# Varying an antibody Fv against a Leptospira TfoX family protein

The target was a TfoX family protein from Leptospira.

Target sequence: MAINEKLLERVRKSLEGQTNVEEKKMFGGLCFMVNGKMCICIRNDEIMCRIDPETIESILSKKKARQMIHNGHLMKGFVYVNEEDIKTKKEIEYWIQLSLDYNQKSPPAKKKVKKTKIKIPTKKKSSMPHS

Starting Fv, numbered sequentially along each chain: VH: QVQLVQSGAEVKKPGASVKVSCKAFGYTFTNQVIHWVRQAPGQGLEWVGWINPNSGKTNYAQKFQGRVTMTRDTSISTAYMELSRLRSDDTAVYYCARANNGTRAFDIWGQGTMVTVSS VL: DIQMTQSPSSVSASVGDRVTIACRASESVPNGFNWYQQRPGKAPQLLIYAASNLASGVPSRFSGSGSGTDFTLTINSLQPEDFATYYCQQGFLSPLTFGGGTKLEIK

Structure prediction before any mutation:
């Protein structure tokens, strides 16, 4: 696995204050699933962040990142951020927090879940789906 | 109902230690991080640190590093904060609070535990 | 550390008034800007999270706005139960920090 171990540890450290985090191989890299939903992935020397699609244009006017294109299609809500643009703790935390905020808003995963319920943020939904 | 219930008031002498408990009800204890916040009489709110109840990982404000220890017992859904080498300026109400991911807004607070440190 | 400067430190107002409380962060806070109400002798209660979202059960006369470093809590049509101290808080970087508080008193 060609994973930047230093970047991986930086993301792991930043996520220590979050619950229900799992690591899975996805998208040619290693992804952090938060509450069963993809949140941040590491691939090569980049992080891939899943953020609110409605905020992307505003964010890209201020921050250096590129939108994900898959098979010629723009994947709304997905951005790649190079390690060179997230050298400080504050810089990486910016992207991690945006990803975590969207993760709370996004629909719950339909995948099987062991006998635990996924806690859904109150601003999006008031109840947990069946776990 | 979702709530956090804390242990009762404590009176301590300088140099002693205090351990405050925070028991969670009405939700899965390991699903949300527990933060500790204190408030000296007539003063504002001061963050002490957090514990991730799933992993047991902690993060403390530098001011408390070396004097505070946060632990949890998942079998009884309880978080603990222990503060050692107490001094008079540690007199405060100590709150536990549940935080959401991301914003770290504290949506549920314990009732508070008064810790009085007097000679 | 991110310092949170809250103003005014106290305000005296009448029932029915509109009250605005300001909070300035020493550094940009992207999404974790939150507001709390604390009634005398009680624990704080969440009012606003992520700058502008009302917490569950919070009356619509409360609103939050702002971004970057400058944030505002507004109470439209002040009610007697709104007597309290209000705190802003950032959840972006450890250590998490609070503003110094704004005590709201009735005239």
């Amino acid at each position: 696995m060609a994973i930047n171990e230093k970047l991986l540890e930086r993301v792991r450290k930043s996520l220590e204050g979050q619950t229900n985090v799992e690591e899975k191989k996805m998208f040619g890299g290693l992804c952090f699933m938060v509450n069963g939903k993809m949140c941040i992935c590491i691939r090569n020397d980049e992080i891939m962040c899943r953020i609110d699609p409605e905020t992307i244009e505003s964010i890209l006017s201020k921050k250096k990142a590129r939108q994900m294109i898959h098979n010629g299609h723009l994947m709304k809500g997905f951005v790649y951020v190079n390690e060179e643009d997230i050298k400080t703790k504050k810089e990486i935390e910016y992207w991690i927090q945006l990803s975590l905020d969207y993760n709370q808003k996004s629909p719950p995963a339909k995948k099987k879940v062991k006998k635990t319920k996924i806690k859904i943020p109150t601003k999006k939904k008031s109840s947990m789906p069946h776990s | 109902q979702v709530q956090l219930v804390q242990s009762g008031a404590e009176v301590k002498k300088p140099g002693a230690s205090v351990k405050v408990s925070c028991k969670a009800f009405g939700y899965t204890f390991t699903n949300q991080v527990i933060h500790w916040v204190r408030q000296a009489p007539g003063q504002g709110l001061e963050w002490v640190g957090w514990i991730n109840p799933n992993s047991g990982k902690t993060n403390y404000a530098q001011k408390f590093q070396g004097r505070v220890t946060m632990t949890r017992d998942t079998s009884i859904s309880t978080a603990y904060m222990e503060l050692s080498r107490l001094r008079s300026d540690d007199t405060a109400v100590y709150y536990c609070a549940r935080a959401n991911n991301g914003t770290r807004a504290f949506d549920i607070w314990g009732q508070g535990t008064m810790v009085t440190v007097s000679s | 550390d991110i310092q949170m400067t809250q103003s005014p430190s106290s305000v005296s107002a009448s029932v029915g008034d509109r009250v605005t409380i300001a909070c300035r962060a020493s550094e940009s806070v992207p999404n974790g800007f939150n507001w709390y109400q604390q009634r005398p002798g009680k624990a704080p209660q969440l009012l606003i999270y992520a700058a502008s979202n009302l917490a569950s059960g919070v009356p619509s006369r409360f609103s939050g706005s702002g971004s970057g470093t400058d944030f505002t809590l507004t109470i439209n049509s002040l009610q007697p139960e709104d007597f309290a101290t209000y705190y802003c808080q950032q959840g972006f970087l450890s250590p998490l920090t609070f503003g110094g508080g704004t005590k709201l008193e009735i005239k």

All structures and binding outcomes described here came from a predictive model, and none was measured.

## 1. VL N31Y

The VL N31Y mutant ranked about the same as the starting design and was not kept. In CDR-L1, the asparagine had rested against target D101 and hydrogen bonded to it. Tyrosine preserved both interactions and also reached target Q97 and L98. Elsewhere, VH P53 and N54 met target T19, and VH N101 met target Q104. The broader contact brought no clear predicted benefit.

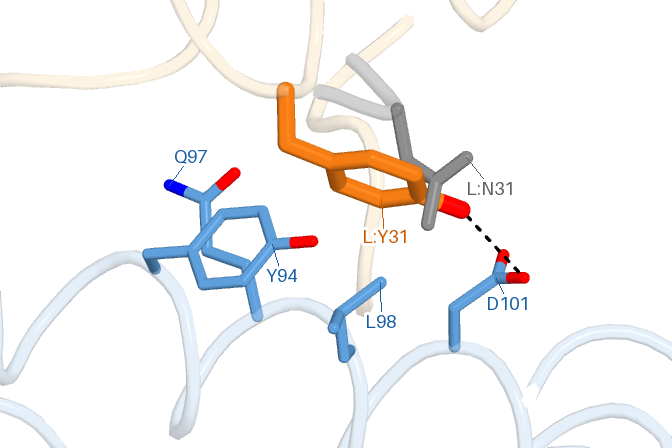
VL N31Y with target Y94, Q97, L98 and D101, showing the old side chain in gray, the new one in orange and target residues in blue. In every panel, a dashed line is a polar contact in that particular model; the description keeps to bonds found in a majority of the models.

## 2. VL N53F

VL N53F left predicted binding essentially unchanged, so the starting design stayed in place. Neither asparagine nor phenylalanine at this CDR-L2 position touched the target consistently. Some contacts shifted elsewhere: VH R104 gained a hydrogen bond to target Q97, for example, while VL N31 lost its bond to target D101. With no surface to settle against, the aromatic ring probably had little to offer.

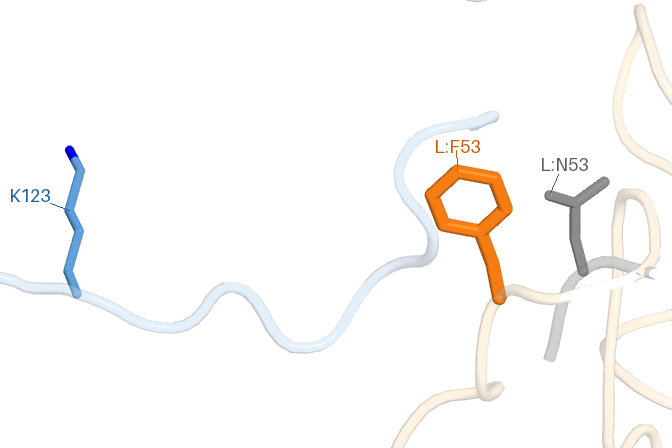
VL N53F, shown with target K123.

## 3. VH T103N

VH T103N ranked better and became the best design so far. The threonine, in CDR-H3, had only grazed target Q97, D101 and Q104, and the asparagine likewise just brushed D101 and Q104.

The clearer differences involved other residues. VH R104 gained a salt bridge to target E93 and a hydrogen bond to Q97, VL F92 exchanged contact with target E93 for L98, and VH N31 lost its hydrogen bond to target N20. The benefit may have come from how the loop sat, since the new side chain's own contacts did not explain it.

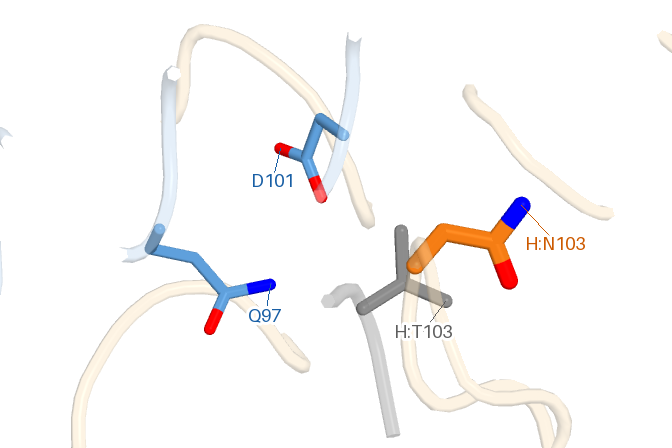
VH T103N, shown with target Q97 and D101.

## 4. VL P30I/N31D

The CDR-L1 pair VL P30I/N31D was computed to be roughly neutral and was set aside. Proline had touched target L98, while isoleucine covered both Y94 and L98. Aspartate stayed against target D101, as asparagine had, and formed a salt bridge with K105. It also brought a negative charge close to the target's acidic D52 and D101. Attraction and repulsion may have cancelled, though neither change was tested alone.

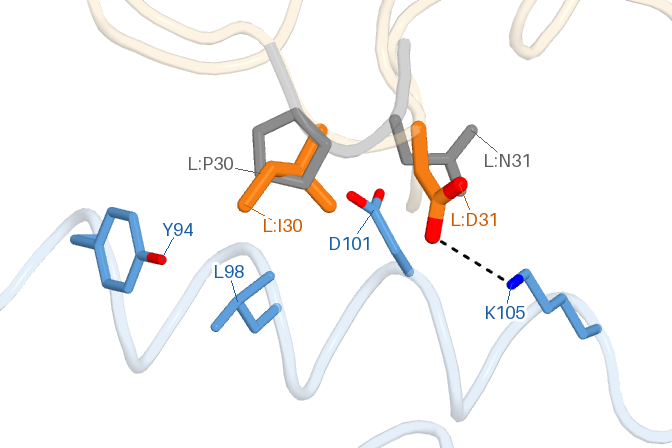
VL P30I/N31D, shown with target Y94, L98, D101 and K105.

## 5. VL N31Y

Made in the design carrying VH T103N, VL N31Y ranked worse and was dropped. Asparagine had lain against target D101, and tyrosine kept that contact while adding L98. Unlike in the first mutant, it made no hydrogen bond to D101. The ring may have fitted less comfortably in this setting, but the contacts gave no clear reason for the decline.

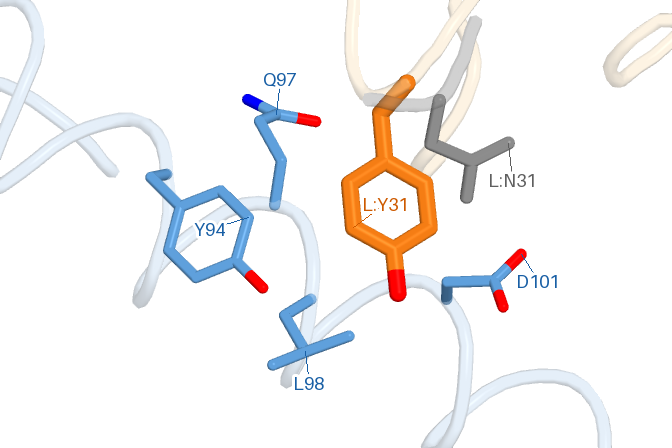
VL N31Y with target Y94, Q97, L98 and D101, the old binder superimposed on the new pose.

## 6. VH S55G / VL L93D

By the model, VH S55G / VL L93D was far less likely to bind than the best design so far, and it was discarded. VH S55 in CDR-H2 had only skimmed target E16, whereas VL L93 in CDR-L3 had nestled against target K90 and E93.

The model could not place this mutant reliably, so its new contacts were unknown. A plausible cause was the swap of a hydrophobic leucine for a negative charge beside target E93. Glycine could also have loosened CDR-H2, and the two effects could not be separated.

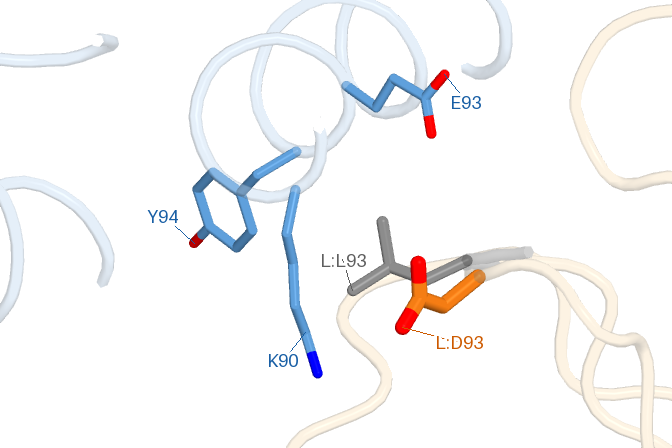
VL L93D, shown with target K90, E93 and Y94.

## 7. VH G102N / VL G32S

VH G102N / VL G32S was predicted to stabilize the complex, and both changes were carried forward. In CDR-H3, the glycine had used its backbone to hydrogen bond with target Q97 and Q104, while asparagine laid a side chain against Q104. In CDR-L1, the glycine had made no lasting contact, but serine hydrogen bonded to target D101, a natural pairing of a small hydroxyl with a carboxylate.

VH V33 also gained contact with target G17. Meanwhile VL N31 drew away from target D101, and VH R104 and VL S94 lost their bonds to target E93. Either change, or both, could have produced the improvement.

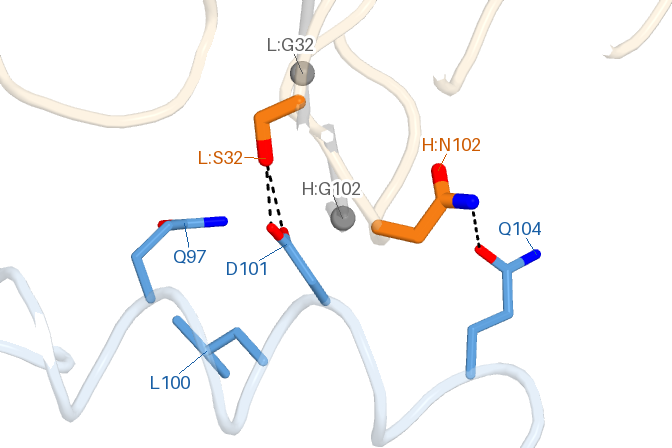
VH G102N / VL G32S, shown with target Q97, L100, D101 and Q104.

## 8. VH Q32L/K57N

With VH Q32L/K57N, predicted binding held about level, and the mutant was not adopted. Position 32 in CDR-H1 only brushed target T19, whether as glutamine or leucine. In CDR-H2, asparagine stayed against target E16 but lost the lysine's salt bridge to it. VH N102 and N103 picked up hydrogen bonds to target Q104. Those may have compensated, or the salt bridge may have been worth little.

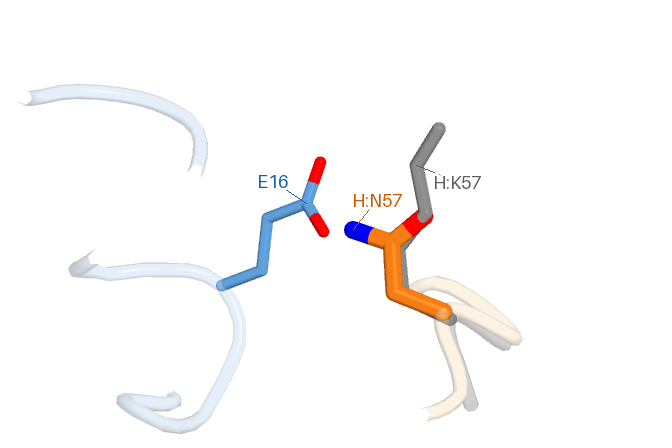
VH K57N, shown with target E16.

## 9. VL N31Y

Added to the design carrying VH G102N/T103N and VL G32S, VL N31Y gave stronger predicted binding and became the best design so far. The asparagine had been left with just a glancing contact to target K105. Tyrosine reached target D101 and lay against it. In addition, VH N100 and N103 gained hydrogen bonds to target Q104, and VH N54 met target T19.

The same change had now been computed as neutral, unfavorable and favorable in different backgrounds. In the earlier two, asparagine already touched D101, so tyrosine may have helped here because it filled a vacancy.

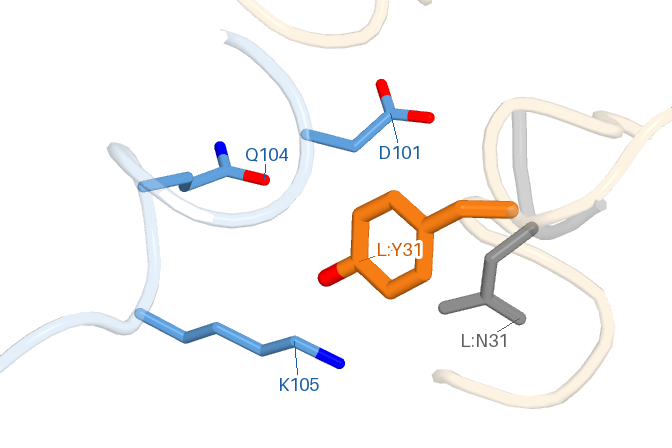
VL N31Y, shown with target D101, Q104 and K105.

## 10. VH N101T / VL F92L

VH N101T / VL F92L was computed to be unfavorable and was not kept. The CDR-H3 asparagine had hydrogen bonded to target T19 and, through its backbone, to Q18. Threonine merely grazed Q18 and Q104. In CDR-L3, phenylalanine had spanned target Y94, Q97 and L98, and the smaller leucine no longer reached L98.

VL E27 and L93 also lost hold of target K90, although salt bridges appeared from VL D1 to K90 and from VH R104 to target E93. Both changes removed contacts, so either could have been responsible.

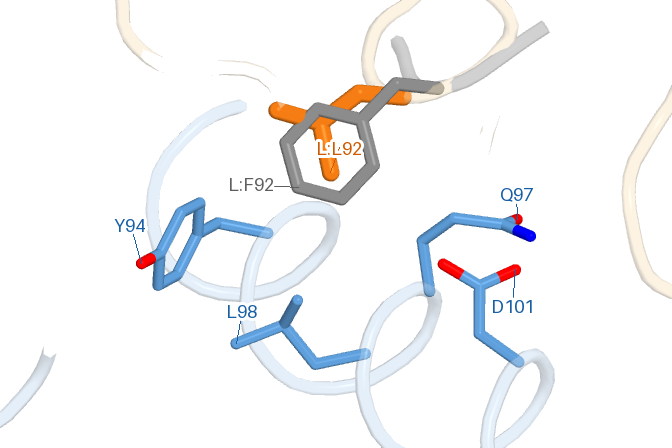
VL F92L, shown with target Y94, Q97, L98 and D101.

## 11. VH V33T

VH V33T ranked alongside the best design so far and did not replace it. Valine and threonine at this CDR-H1 position both sat against target G17. Their branched shapes are nearly identical, which suggested that fit mattered more here than polarity.

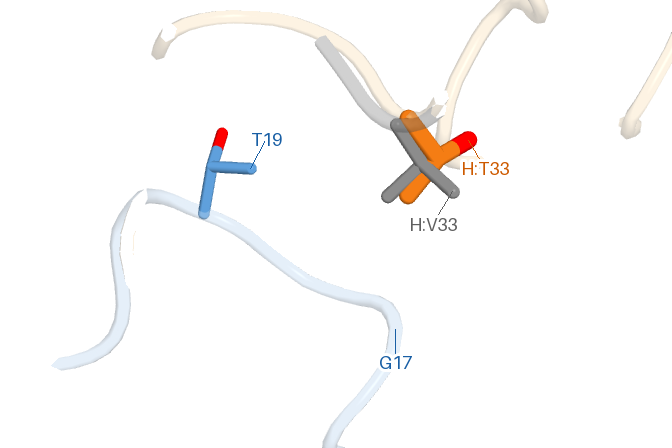
VH V33T, shown with target G17 and T19.

## 12. VH N31M/K57A

The model found VH N31M/K57A about as likely to bind as the best design so far, which was retained. Position 31 in CDR-H1 bonded to target T19 through its backbone, and methionine preserved that bond. Alanine at 57 still touched target E16 without the salt bridge, while VH R104 and VL S94 gained bonds to target E93. Once again, a mutant lacking this lysine showed no evident net cost.

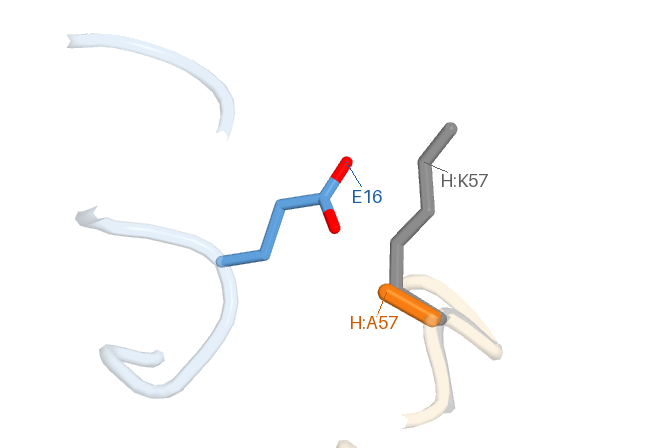
VH K57A, shown with target E16.

## 13. VH N102D

Predicted binding was weaker with VH N102D, so the asparagine stayed. Both residues made a backbone hydrogen bond to target Q97 and rested against Q104. Only asparagine also bonded to target N103 and the backbone of target L100. Its amide can donate hydrogen bonds, which a charged aspartate side chain cannot, and this probably explained the difference.

VH N100 also lost its bond to target Q104, and VH N54 left target T19. New bonds from VH R104 and VL S94 to target E93 did not make up the loss.

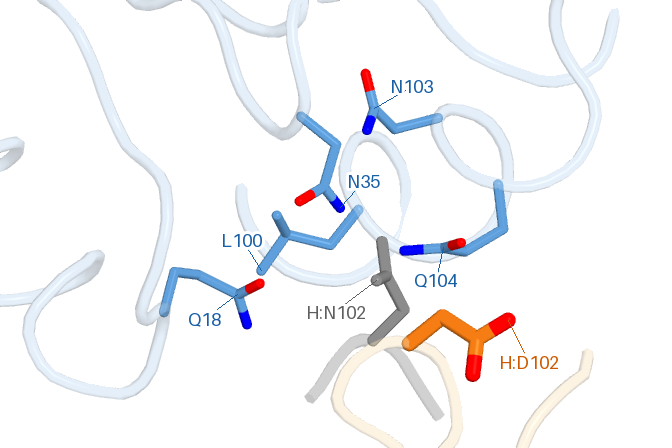
VH N102D, shown with target Q18, N35, L100, N103 and Q104.

## 14. VL E27P/S32V

VL E27P/S32V was predicted to destabilize the complex and was rejected. Proline gave up the glutamate's salt bridge to target K90 and made no regular contact of its own. Valine touched target D101 but lacked the hydroxyl for serine's hydrogen bond. VL L93 also lost contact with target K90, and VH N100 lost its bond to target Q104. Either CDR-L1 change could have caused the decline.

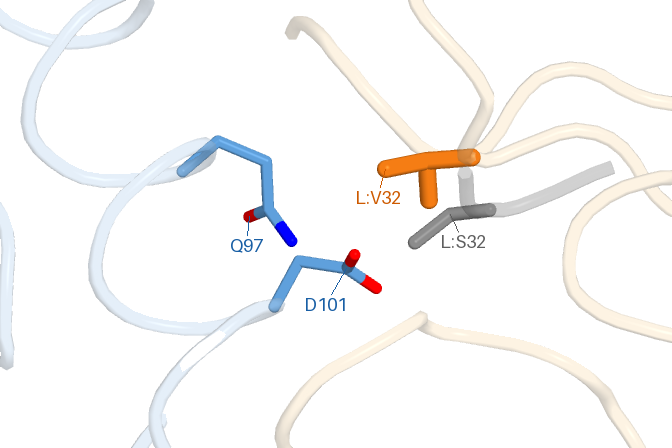
VL S32V, shown with target Q97 and D101.

## What this target wants from a binder

The best design overall was mutant 9, carrying VH G102N/T103N and VL N31Y/G32S. It ranked far better than the start, and its interface was predicted with confidence.

Final sequence: VH: QVQLVQSGAEVKKPGASVKVSCKAFGYTFTNQVIHWVRQAPGQGLEWVGWINPNSGKTNYAQKFQGRVTMTRDTSISTAYMELSRLRSDDTAVYYCARANNNNRAFDIWGQGTMVTVSS VL: DIQMTQSPSSVSASVGDRVTIACRASESVPYSFNWYQQRPGKAPQLLIYAASNLASGVPSRFSGSGSGTDFTLTINSLQPEDFATYYCQQGFLSPLTFGGGTKLEIK

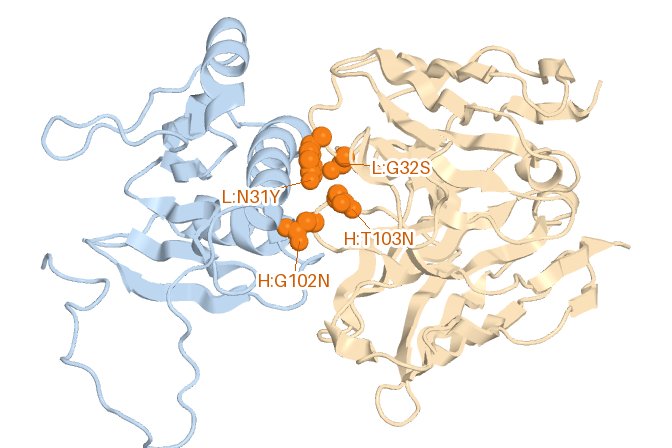
The whole final complex, with the target in pale blue, the binder in pale orange and side chains that differ from the start as orange spheres.

Along the target helix from Q97 to Q104, the predictions favored neutral side chains able to donate hydrogen bonds. The asparagines at VH 100, 102 and 103 served this role, with the clearest evidence at 102. Target D101 was met by serine at VL 32 and tyrosine at VL 31, though the tyrosine helped only once VH N102 and VL S32 were present.

From target K90 to L98, the favored design used hydrophobic side chains at VL P30, F92 and L93, with the acidic VL E27 paired to K90. VH W50, N52 and N101 held the target's E16 to T19 loop through aromatic packing and hydrogen bonds, although W50 and N52 were never varied. VH 31, 32, 33 and 57 and VL 53 appeared tolerant of the changes tried.

The predictions argued against aspartate at VH 102. With less certainty, because the changes came in pairs, they also disfavored an acid at VL 93, a smaller side chain at VL 92, and giving up the polar contacts of VH N101, VL E27 or VL S32.